# Side-chain swaps in a minibinder for an Hpt domain

The target is an Hpt domain-containing protein from Pseudaminobacter arsenicus.

Target sequence: MAASWQHDRKFKISSDPFSPLRLRFLTRCRDHLATLKAVKHSGGALAATDDALVRTVHSLSGAGGTFGFHELSERAYRLETLLLAETKADPVELGAALDALIQQIEIVLE

Starting binder sequence: MSKLKKIILKMLKLFAQILELMKKNDEASKEKAAKLLKELLEYDDEYFFADFEDDEEEEENKEPYRAYRAKHRKFARKFYKYLSR

Backbone model:
Amino acid sequence: MAASWQHDRKFKISSDPFSPLRLRFLTRCRDHLATLKAVKHSGGALAATDDALVRTVHSLSGAGGTFGFHELSERAYRLETLLLAETKADPVELGAALDALIQQIEIVLE
Amino acid sequence: MSKLKKIILKMLKLFAQILELMKKNDEASKEKAAKLLKELLEYDDEYFFADFEDDEEEEENKEPYRAYRAKHRKFARKFYKYLSR
């Protein structure tokens, strides 16, 4: 029997081959969140010499944008920018950017 | 060439390949794009974060890394436009 599509201009959202990859990214975000919280609670670990932190934040920025988590991607990009800055960023500013990223990951995972 | 630079070059090639496939928009192309995107994400998870020992060469990689970062952001924006159309 014909389905009614008249009132809904929404095209059929096919179950696409990318959905499993988005789920994998979200699962990975739990590991990233744990890492970022550990960095926050360790105190001075926001120094720009932690390449593992930069790589974690880069992954959130790139993959977040890829799957449409735009605010997550923007907050990750902001923190990455501060970590890569030629002059050492203000610890207060770094802490605020880290907090903002953590909050956004928590929103995405709920 | 450092191992990090080799991974970056592979990821840049994947960006171009994936975007061309998404542009075509047929089912076969999307399936292939998803396989390549999985490969990209595995580099991000497993190889990109592997211990690449030489600290002195990591400093020399900062400028190439910044250029790569801009391309990754552009890739993500374009990919999502295709994905969400």

All structures and binding outcomes here are computer predictions, not measurements.

## Design 1: Leu19 to Glu

Leu19, in the binder's first helix, makes no lasting contact with the target. What happens when it becomes Glu?

Result: The swap is predicted to weaken binding greatly, so the starting binder remains the incumbent, the best design so far. Glu19 has no steady target contact either, but binder Met22 loses its contact with target Phe18, among other rearrangements. A charge here may disturb the packing of the binder's own helices.

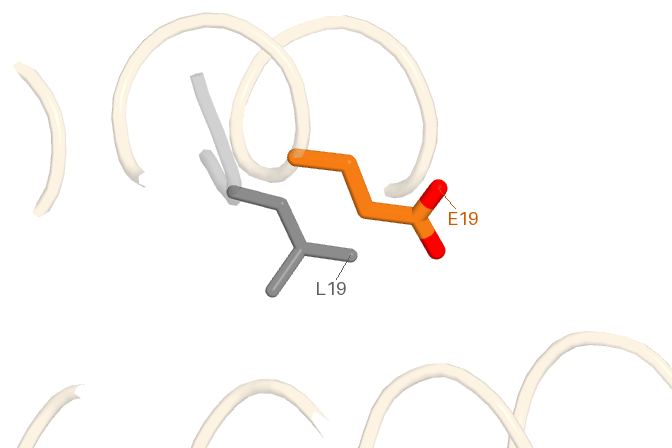
Leu19 to Glu, with the old side chain gray and the new one orange; target residues, blue in other close-ups, are too distant to appear. The close-ups each come from a single predicted structure, whose polar contacts are dashed; some don't hold up in repeat predictions, and the text doesn't count them.

## Design 2: Asp44 to Ser and Ala76 to Phe

Asp44, in the binder's second helix, hydrogen-bonds to target Ser59. Ala76, in the third, lies against target Gly65 and Thr66. How do Ser44 and Phe76 fare together?

Result: This design scores far below the incumbent and is dropped. The model finds no reliable placement for it. A phenyl ring may be too large for the close approach at position 76, though the loss of Asp44 could also be responsible.

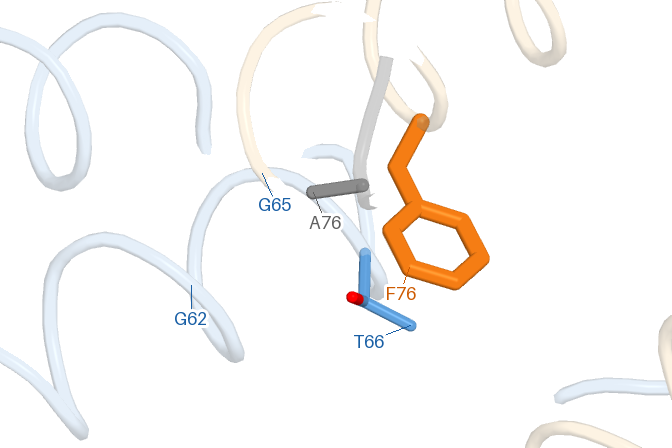
Ala76 to Phe, with target Gly62, Gly65 and Thr66.

## Design 3: Ala34 to Leu

In the second helix, binder Ala34 touches target Pro17 and Phe18. What does the larger Leu do here?

Result: The binder is much less likely to bind, by the model, and Ala34 stays. No dependable complex emerges. The likely reason is crowding, with room for a methyl group against these two rings but not for a longer, branched chain.

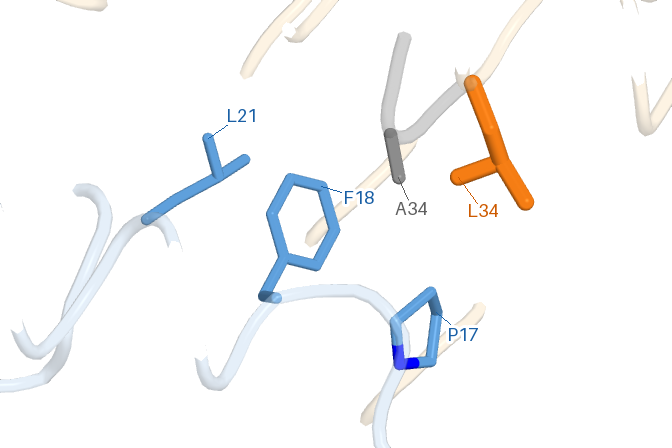
Ala34 to Leu, beside target Pro17, Phe18 and Leu21.

## Design 4: Glu58 to Lys and His72 to Ala

In the binder's third helix, Glu58 sits near the similarly charged target Asp51, while His72 hydrogen-bonds to target His58 and rests against it and Gly62. What follows from Lys58 with Ala72?

Result: The pair comes out far behind in the prediction and is not kept. Neither new residue holds a target contact, and the binder shifts, loosening its hold on target Phe18 and Leu21. Losing the histidine ring may outweigh any relief of charge repulsion, but the two effects are not separated.

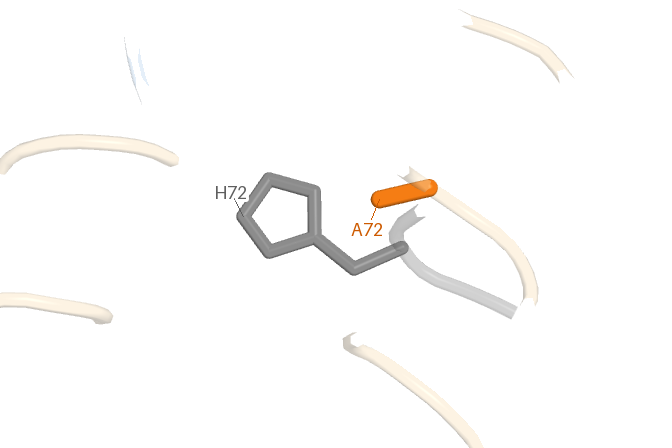
His72 to Ala, with the old binder overlaid on the new pose and no target residue near enough to draw.

## Design 5: Leu37 to Phe and Glu58 to Leu

Binder Leu37, in the second helix, nestles among target Phe18, Leu21, Thr66 and Phe67, and binder Glu58 lies near target Asp51. How does the design respond to Phe37 and Leu58?

Result: It is predicted to bind much worse, and the incumbent stands. The binder sits differently, with Phe37 touching only target Phe18 and Leu58 meeting target Arg55. The rigid ring may not fit where leucine does, although either swap could drive the move.

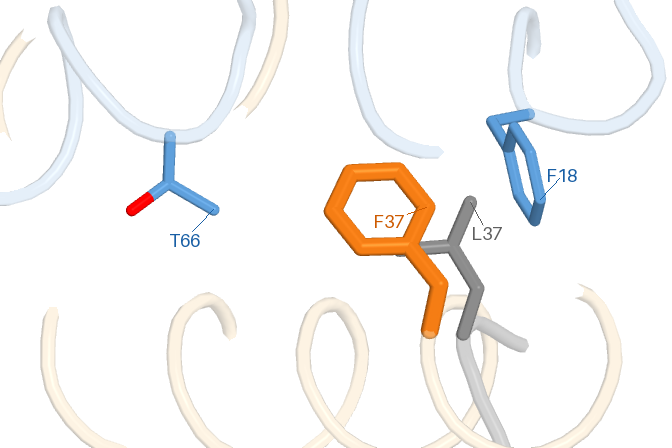
Leu37 to Phe, with target Phe18 and Thr66 and the old binder overlaid on the new pose.

## Design 6: Phe48 to Trp

Phe48, late in the binder's second helix, has no regular partner on the target. Does Trp change anything?

Result: The design scores about level with the incumbent and is not adopted. Trp48 reaches target Val54 and His58, while binder His72 loses its hydrogen bond to that histidine. The gain and loss may cancel.

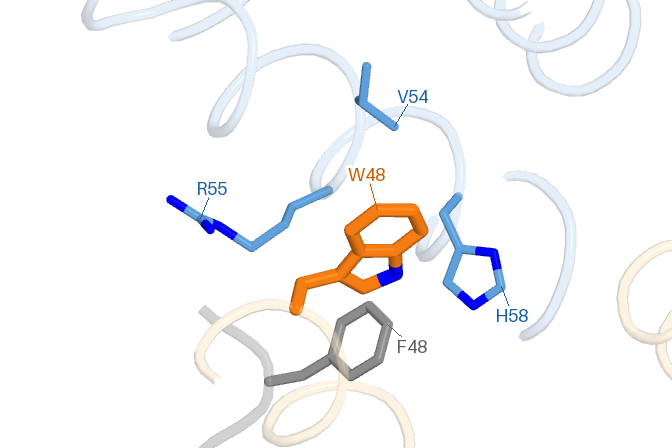
Phe48 to Trp, with target Val54, Arg55 and His58.

## Design 7: Ala50 to Lys and Leu83 to Met

Ala50, in a binder loop, only grazes target Arg55. Leu83, near the end of the third helix, leans on target Phe18. What is the effect of Lys50 and Met83?

Result: Together they are predicted to strengthen binding, and this design becomes the incumbent. Lys50 still only brushes target Arg55, whereas Met83 touches both Phe18 and Phe67. Binder Asp45 gains a hydrogen bond to target Ser59, and binder His72 loses its bond to target His58. Flexible methionine may fit the aromatic patch better, but neither swap can be credited alone.

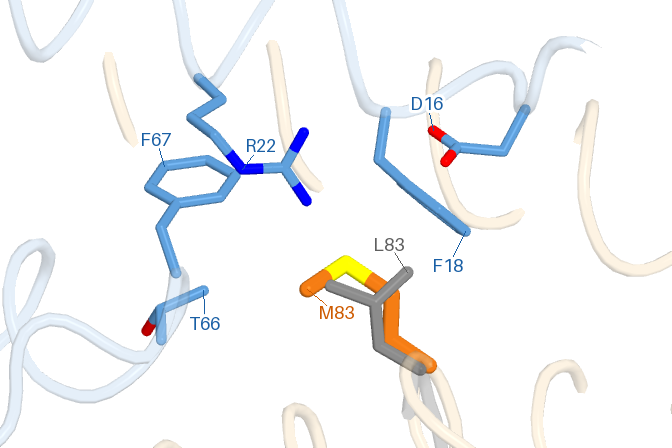
Leu83 to Met, with target residues including Phe18, Thr66 and Phe67.

## Design 8: Phe79 to Asn

From the third helix, binder Phe79 presses against target Phe18 and Thr66. How does Asn compare?

Result: It scores far below the incumbent, so Phe79 stays. The model cannot settle on a bound arrangement. A small polar amide probably cannot replace the broad nonpolar surface that the ring offers this patch.

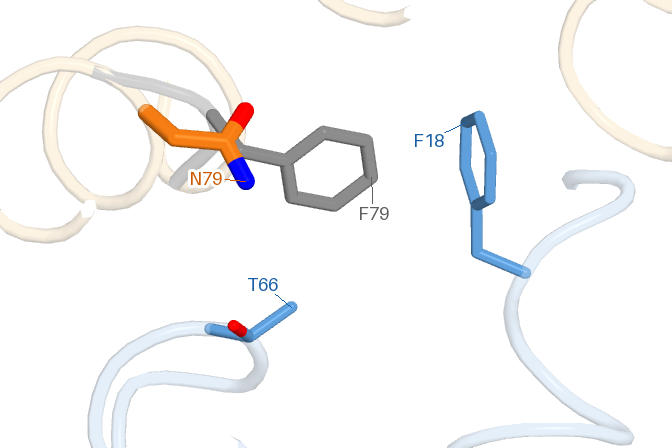
Phe79 to Asn, superimposed on the earlier pose, with target Phe18 and Thr66.

## Design 9: Ala34 to Ser and Asp44 to Ser

Binder Ala34 touches target Pro17 and Phe18, and in this incumbent Asp44 hydrogen-bonds to target His58. What if both become Ser?

Result: The design is much less likely to bind, by the model, and is set aside. Ser34 keeps target Pro17 but loses Phe18, Ser44 has no stable contact, and binder Asp45 loses its bond to target Ser59. Added polarity at 34 and shorter reach at 44 could both contribute.

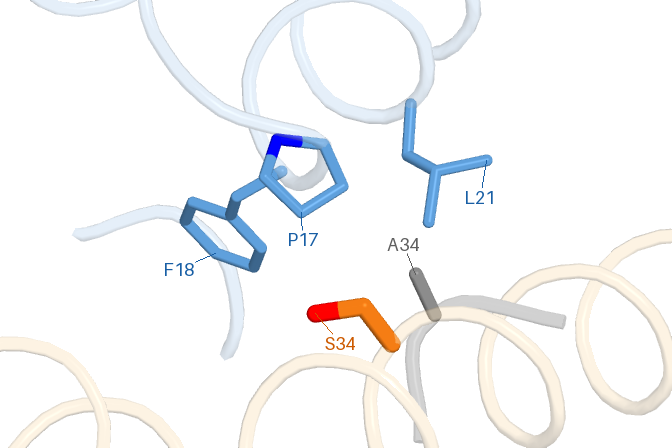
Ala34 to Ser, with target Pro17, Phe18 and Leu21.

## Design 10: Leu41 to Ile and Asp44 to Gln

Binder Leu41, in the second helix, contacts target Phe67. One turn along, Asp44 bonds to target His58. Where do Ile41 and Gln44 leave the design?

Result: It comes out behind in the prediction, and neither swap is kept. Ile41 adds contacts with target Leu21 and Arg24, but Gln44 finds no steady partner, and binder Asp45 again loses its bond to target Ser59. The lost polar contacts may matter more than the added packing.

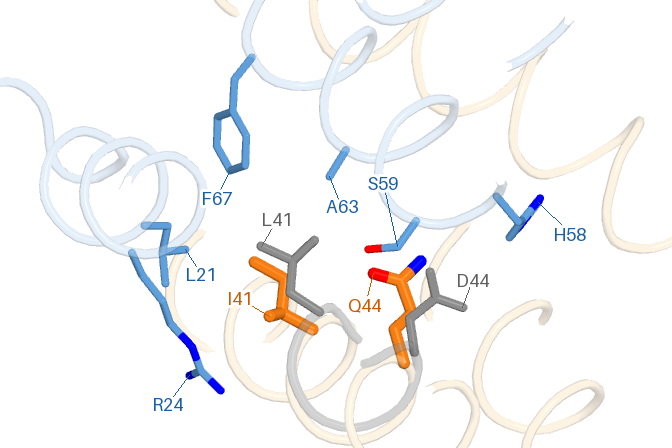
Leu41 to Ile and Asp44 to Gln, with target residues including Leu21, Arg24, His58, Ser59 and Phe67.

## Design 11: Tyr65 to His and Arg73 to Val

In the third helix, binder Tyr65 hydrogen-bonds to target His58 and Glu80 and touches Leu84. Binder Arg73 lies against target Tyr77. What do His65 and Val73 bring?

Result: They are predicted to weaken binding sharply, and the incumbent holds. The binder's position becomes uncertain. Both replacements are shorter and may fail to span the gap, and valine also suits helices less well.

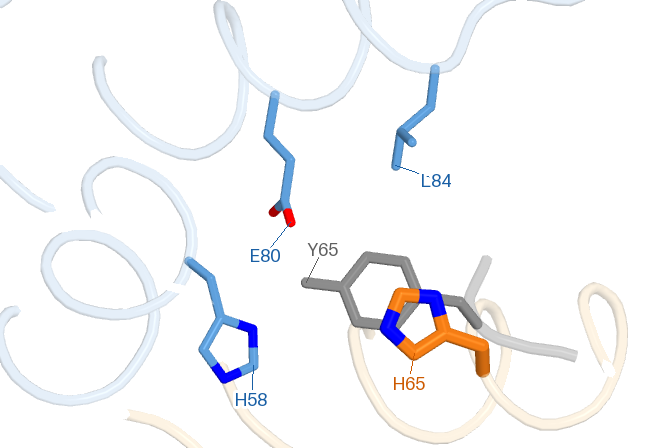
Tyr65 to His, superimposed on the earlier pose, with target His58, Glu80 and Leu84.

## Design 12: His72 to Thr and Phe79 to Glu

Binder His72 rests on target Gly62, and binder Phe79 covers target Phe18 and Thr66. How does the model judge Thr72 with Glu79?

Result: The design scores far below the incumbent and is discarded. There is no trustworthy pose to inspect. As with Asn79, a polar group probably suits the nonpolar patch poorly, though Thr72 may share the blame.

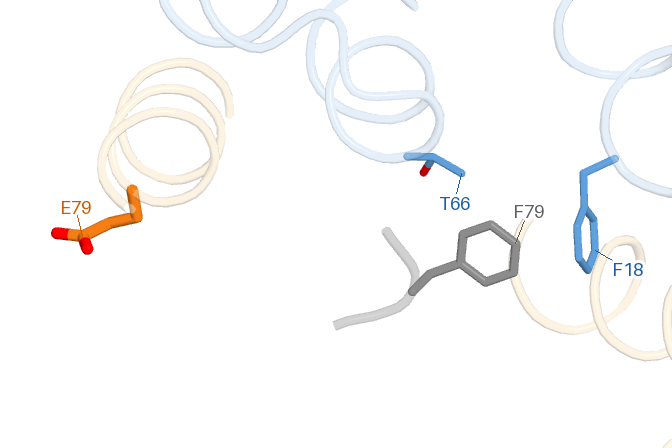
Phe79 to Glu, superimposed on the earlier pose, with target Phe18 and Thr66.

## Design 13: Phe48 to Val

Binder Phe48 still makes no consistent target contact. What happens with the smaller Val?

Result: This design is predicted to bind better and becomes the incumbent, retaining Lys50 and Met83. Val48 tucks against target His32 and Thr56. Binder Asp44 moves from target His58 to Ser59, binder Leu41 regains target Leu21, and the backbone of binder Tyr47 hydrogen-bonds to target Arg55. Valine may fit a spot that neither Phe nor Trp settles into, letting the helix reseat.

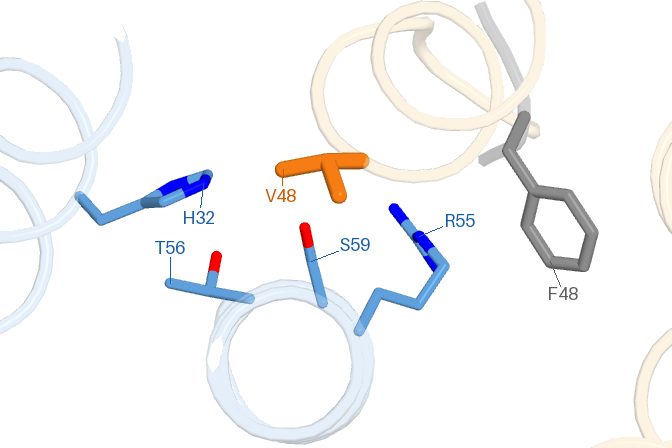
Phe48 to Val, with target His32, Arg55, Thr56 and Ser59 and the old binder overlaid on the new pose.

## Design 14: Arg66 to Lys

In the incumbent's third helix, Arg66 has no persistent target contact. Does Lys make a difference?

Result: Predicted binding is essentially unchanged, and Arg66 stays. Lys66 also lacks a steady partner, so exchanging one positive side chain for another probably alters little.

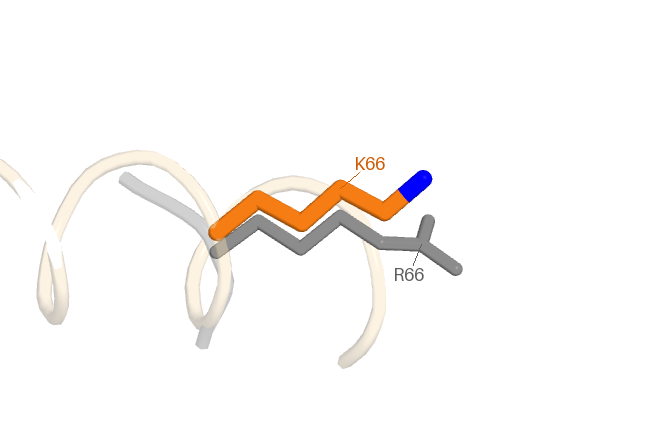
Arg66 to Lys, with no target residue close enough to show.

## Design 15: His72 to Gln

Binder His72 now hydrogen-bonds to target His58 and sits against both it and Gly62. How does Gln perform in its place?

Result: It comes out far behind in the prediction, and His72 is retained. Gln72 makes the same hydrogen bond and touches the same residues, so the contacts do not explain the drop. The ring's shape or rigidity may matter.

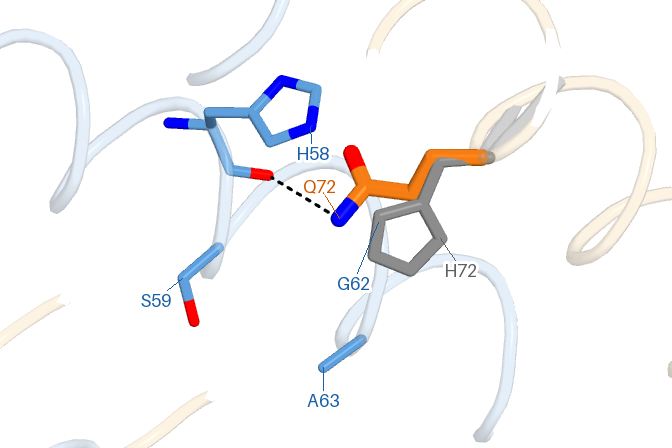
His72 to Gln, with target His58, Ser59, Gly62 and Ala63.

## Design 16: Leu37 to Val and Tyr80 to Leu

Binder Leu37 meets target Phe18, Leu21 and Phe67. Tyr80, in the binder's third helix, lies across target Phe67, Gly68 and His70. What comes of Val37 and Leu80?

Result: The design is predicted to bind far worse and is dropped. The model cannot place it with confidence. Both side chains shrink, which may leave gaps around target Phe67 even though the replacements are hydrophobic.

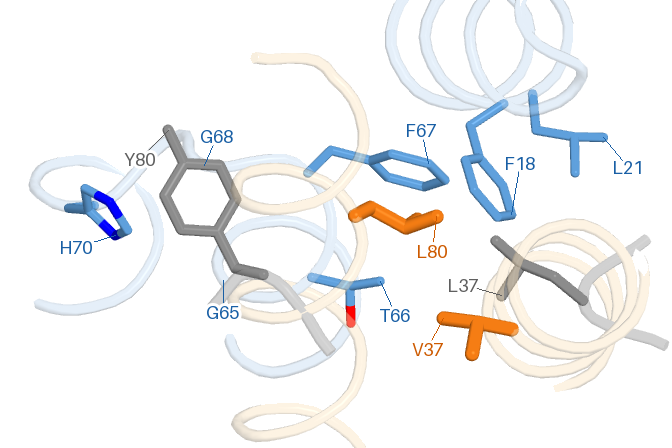
Leu37 to Val and Tyr80 to Leu, superimposed on the earlier pose, with target residues including Phe18, Leu21, Phe67 and His70.

## Design 17: His72 to Asn and Tyr80 to Trp

Binder His72 engages target His58 and Gly62, while binder Tyr80 contacts target Phe67, Gly68 and His70. How do Asn72 and Trp80 compare?

Result: By the model, this design is much less likely to bind, and the incumbent remains. No clear binding geometry is found. Losing His72 could be enough, given the Gln result, so this says little about Trp80 itself.

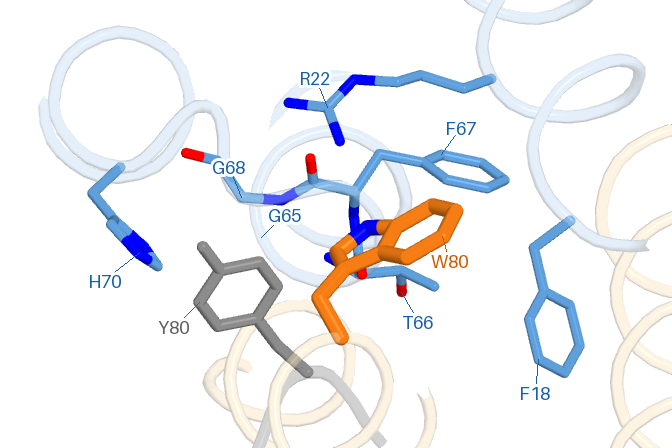
Tyr80 to Trp, superimposed on the earlier pose, with target residues including Phe67, Gly68 and His70.

## Design 18: Glu27 to Gln and Glu42 to Asp

In the binder's second helix, Glu27 has no stable target contact and Glu42 just brushes target Arg24. What do Gln27 and Asp42 change?

Result: The design scores about the same as the incumbent and is not carried forward. Gln27 hydrogen-bonds to the backbone of target Ser15, and Asp42 forms a salt bridge with target Arg24. However, binder Lys38 now lies near that positive arginine, and binder Val48 loses target His32, which may offset the gains.

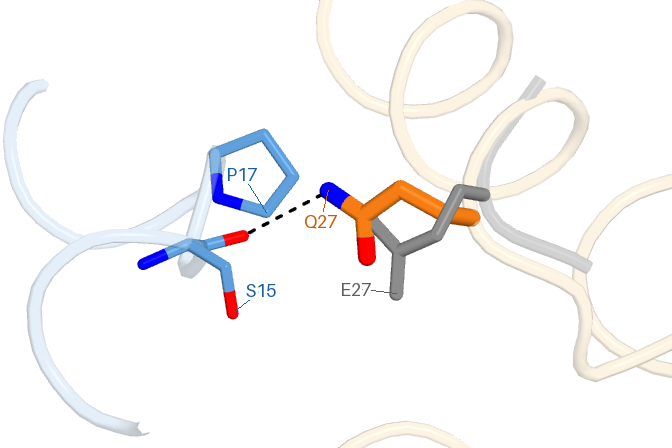
Glu27 to Gln, with target Ser15 and Pro17.

## The final design: Phe48 to Val, Ala50 to Lys and Leu83 to Met

Design 13 is the best overall and is predicted to bind better than the starting binder.

Final sequence: MSKLKKIILKMLKLFAQILELMKKNDEASKEKAAKLLKELLEYDDEYVFKDFEDDEEEEENKEPYRAYRAKHRKFARKFYKYMSR

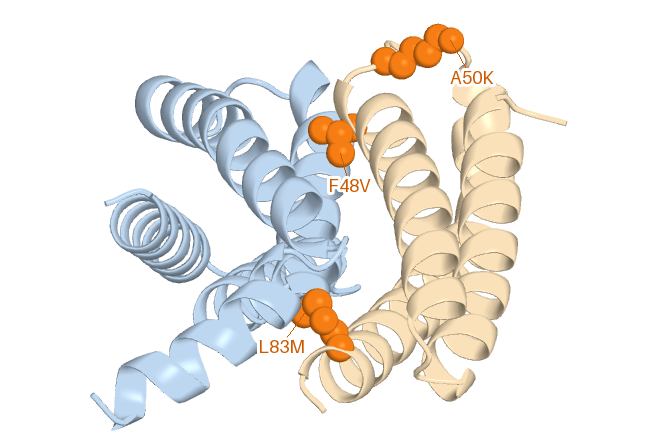
The final complex, with the target pale blue, the binder pale orange, and the changed Val48, Lys50 and Met83 side chains as orange spheres.

## What this target wants from a binder

The predictions favor close nonpolar packing around target Phe18, Leu21, Thr66 and Phe67. Single swaps support a small Ala at binder position 34 and an aromatic Phe at 79. Binder Leu37, Leu41, Ala76, Tyr80 and Met83 complete this surface, though the evidence for them comes from paired swaps.

Near target His58, Ser59 and Gly62, the model favors keeping binder His72 and probably Asp44, which is never changed alone. At binder position 48 it prefers compact Val to an aromatic ring. In the final complex, binder Asp45 pairs with target Arg24 and Arg28, and the long binder side chains Tyr65, Arg69 and Arg73 reach the region of target Glu74, Tyr77 and Glu80, though none is tested singly.

The predictions argue against bulk at binder position 34, polar groups at 79, replacing His72, and a negative charge at 19, even though that position makes no steady target contact. Extra contacts alone do not ensure better predicted binding.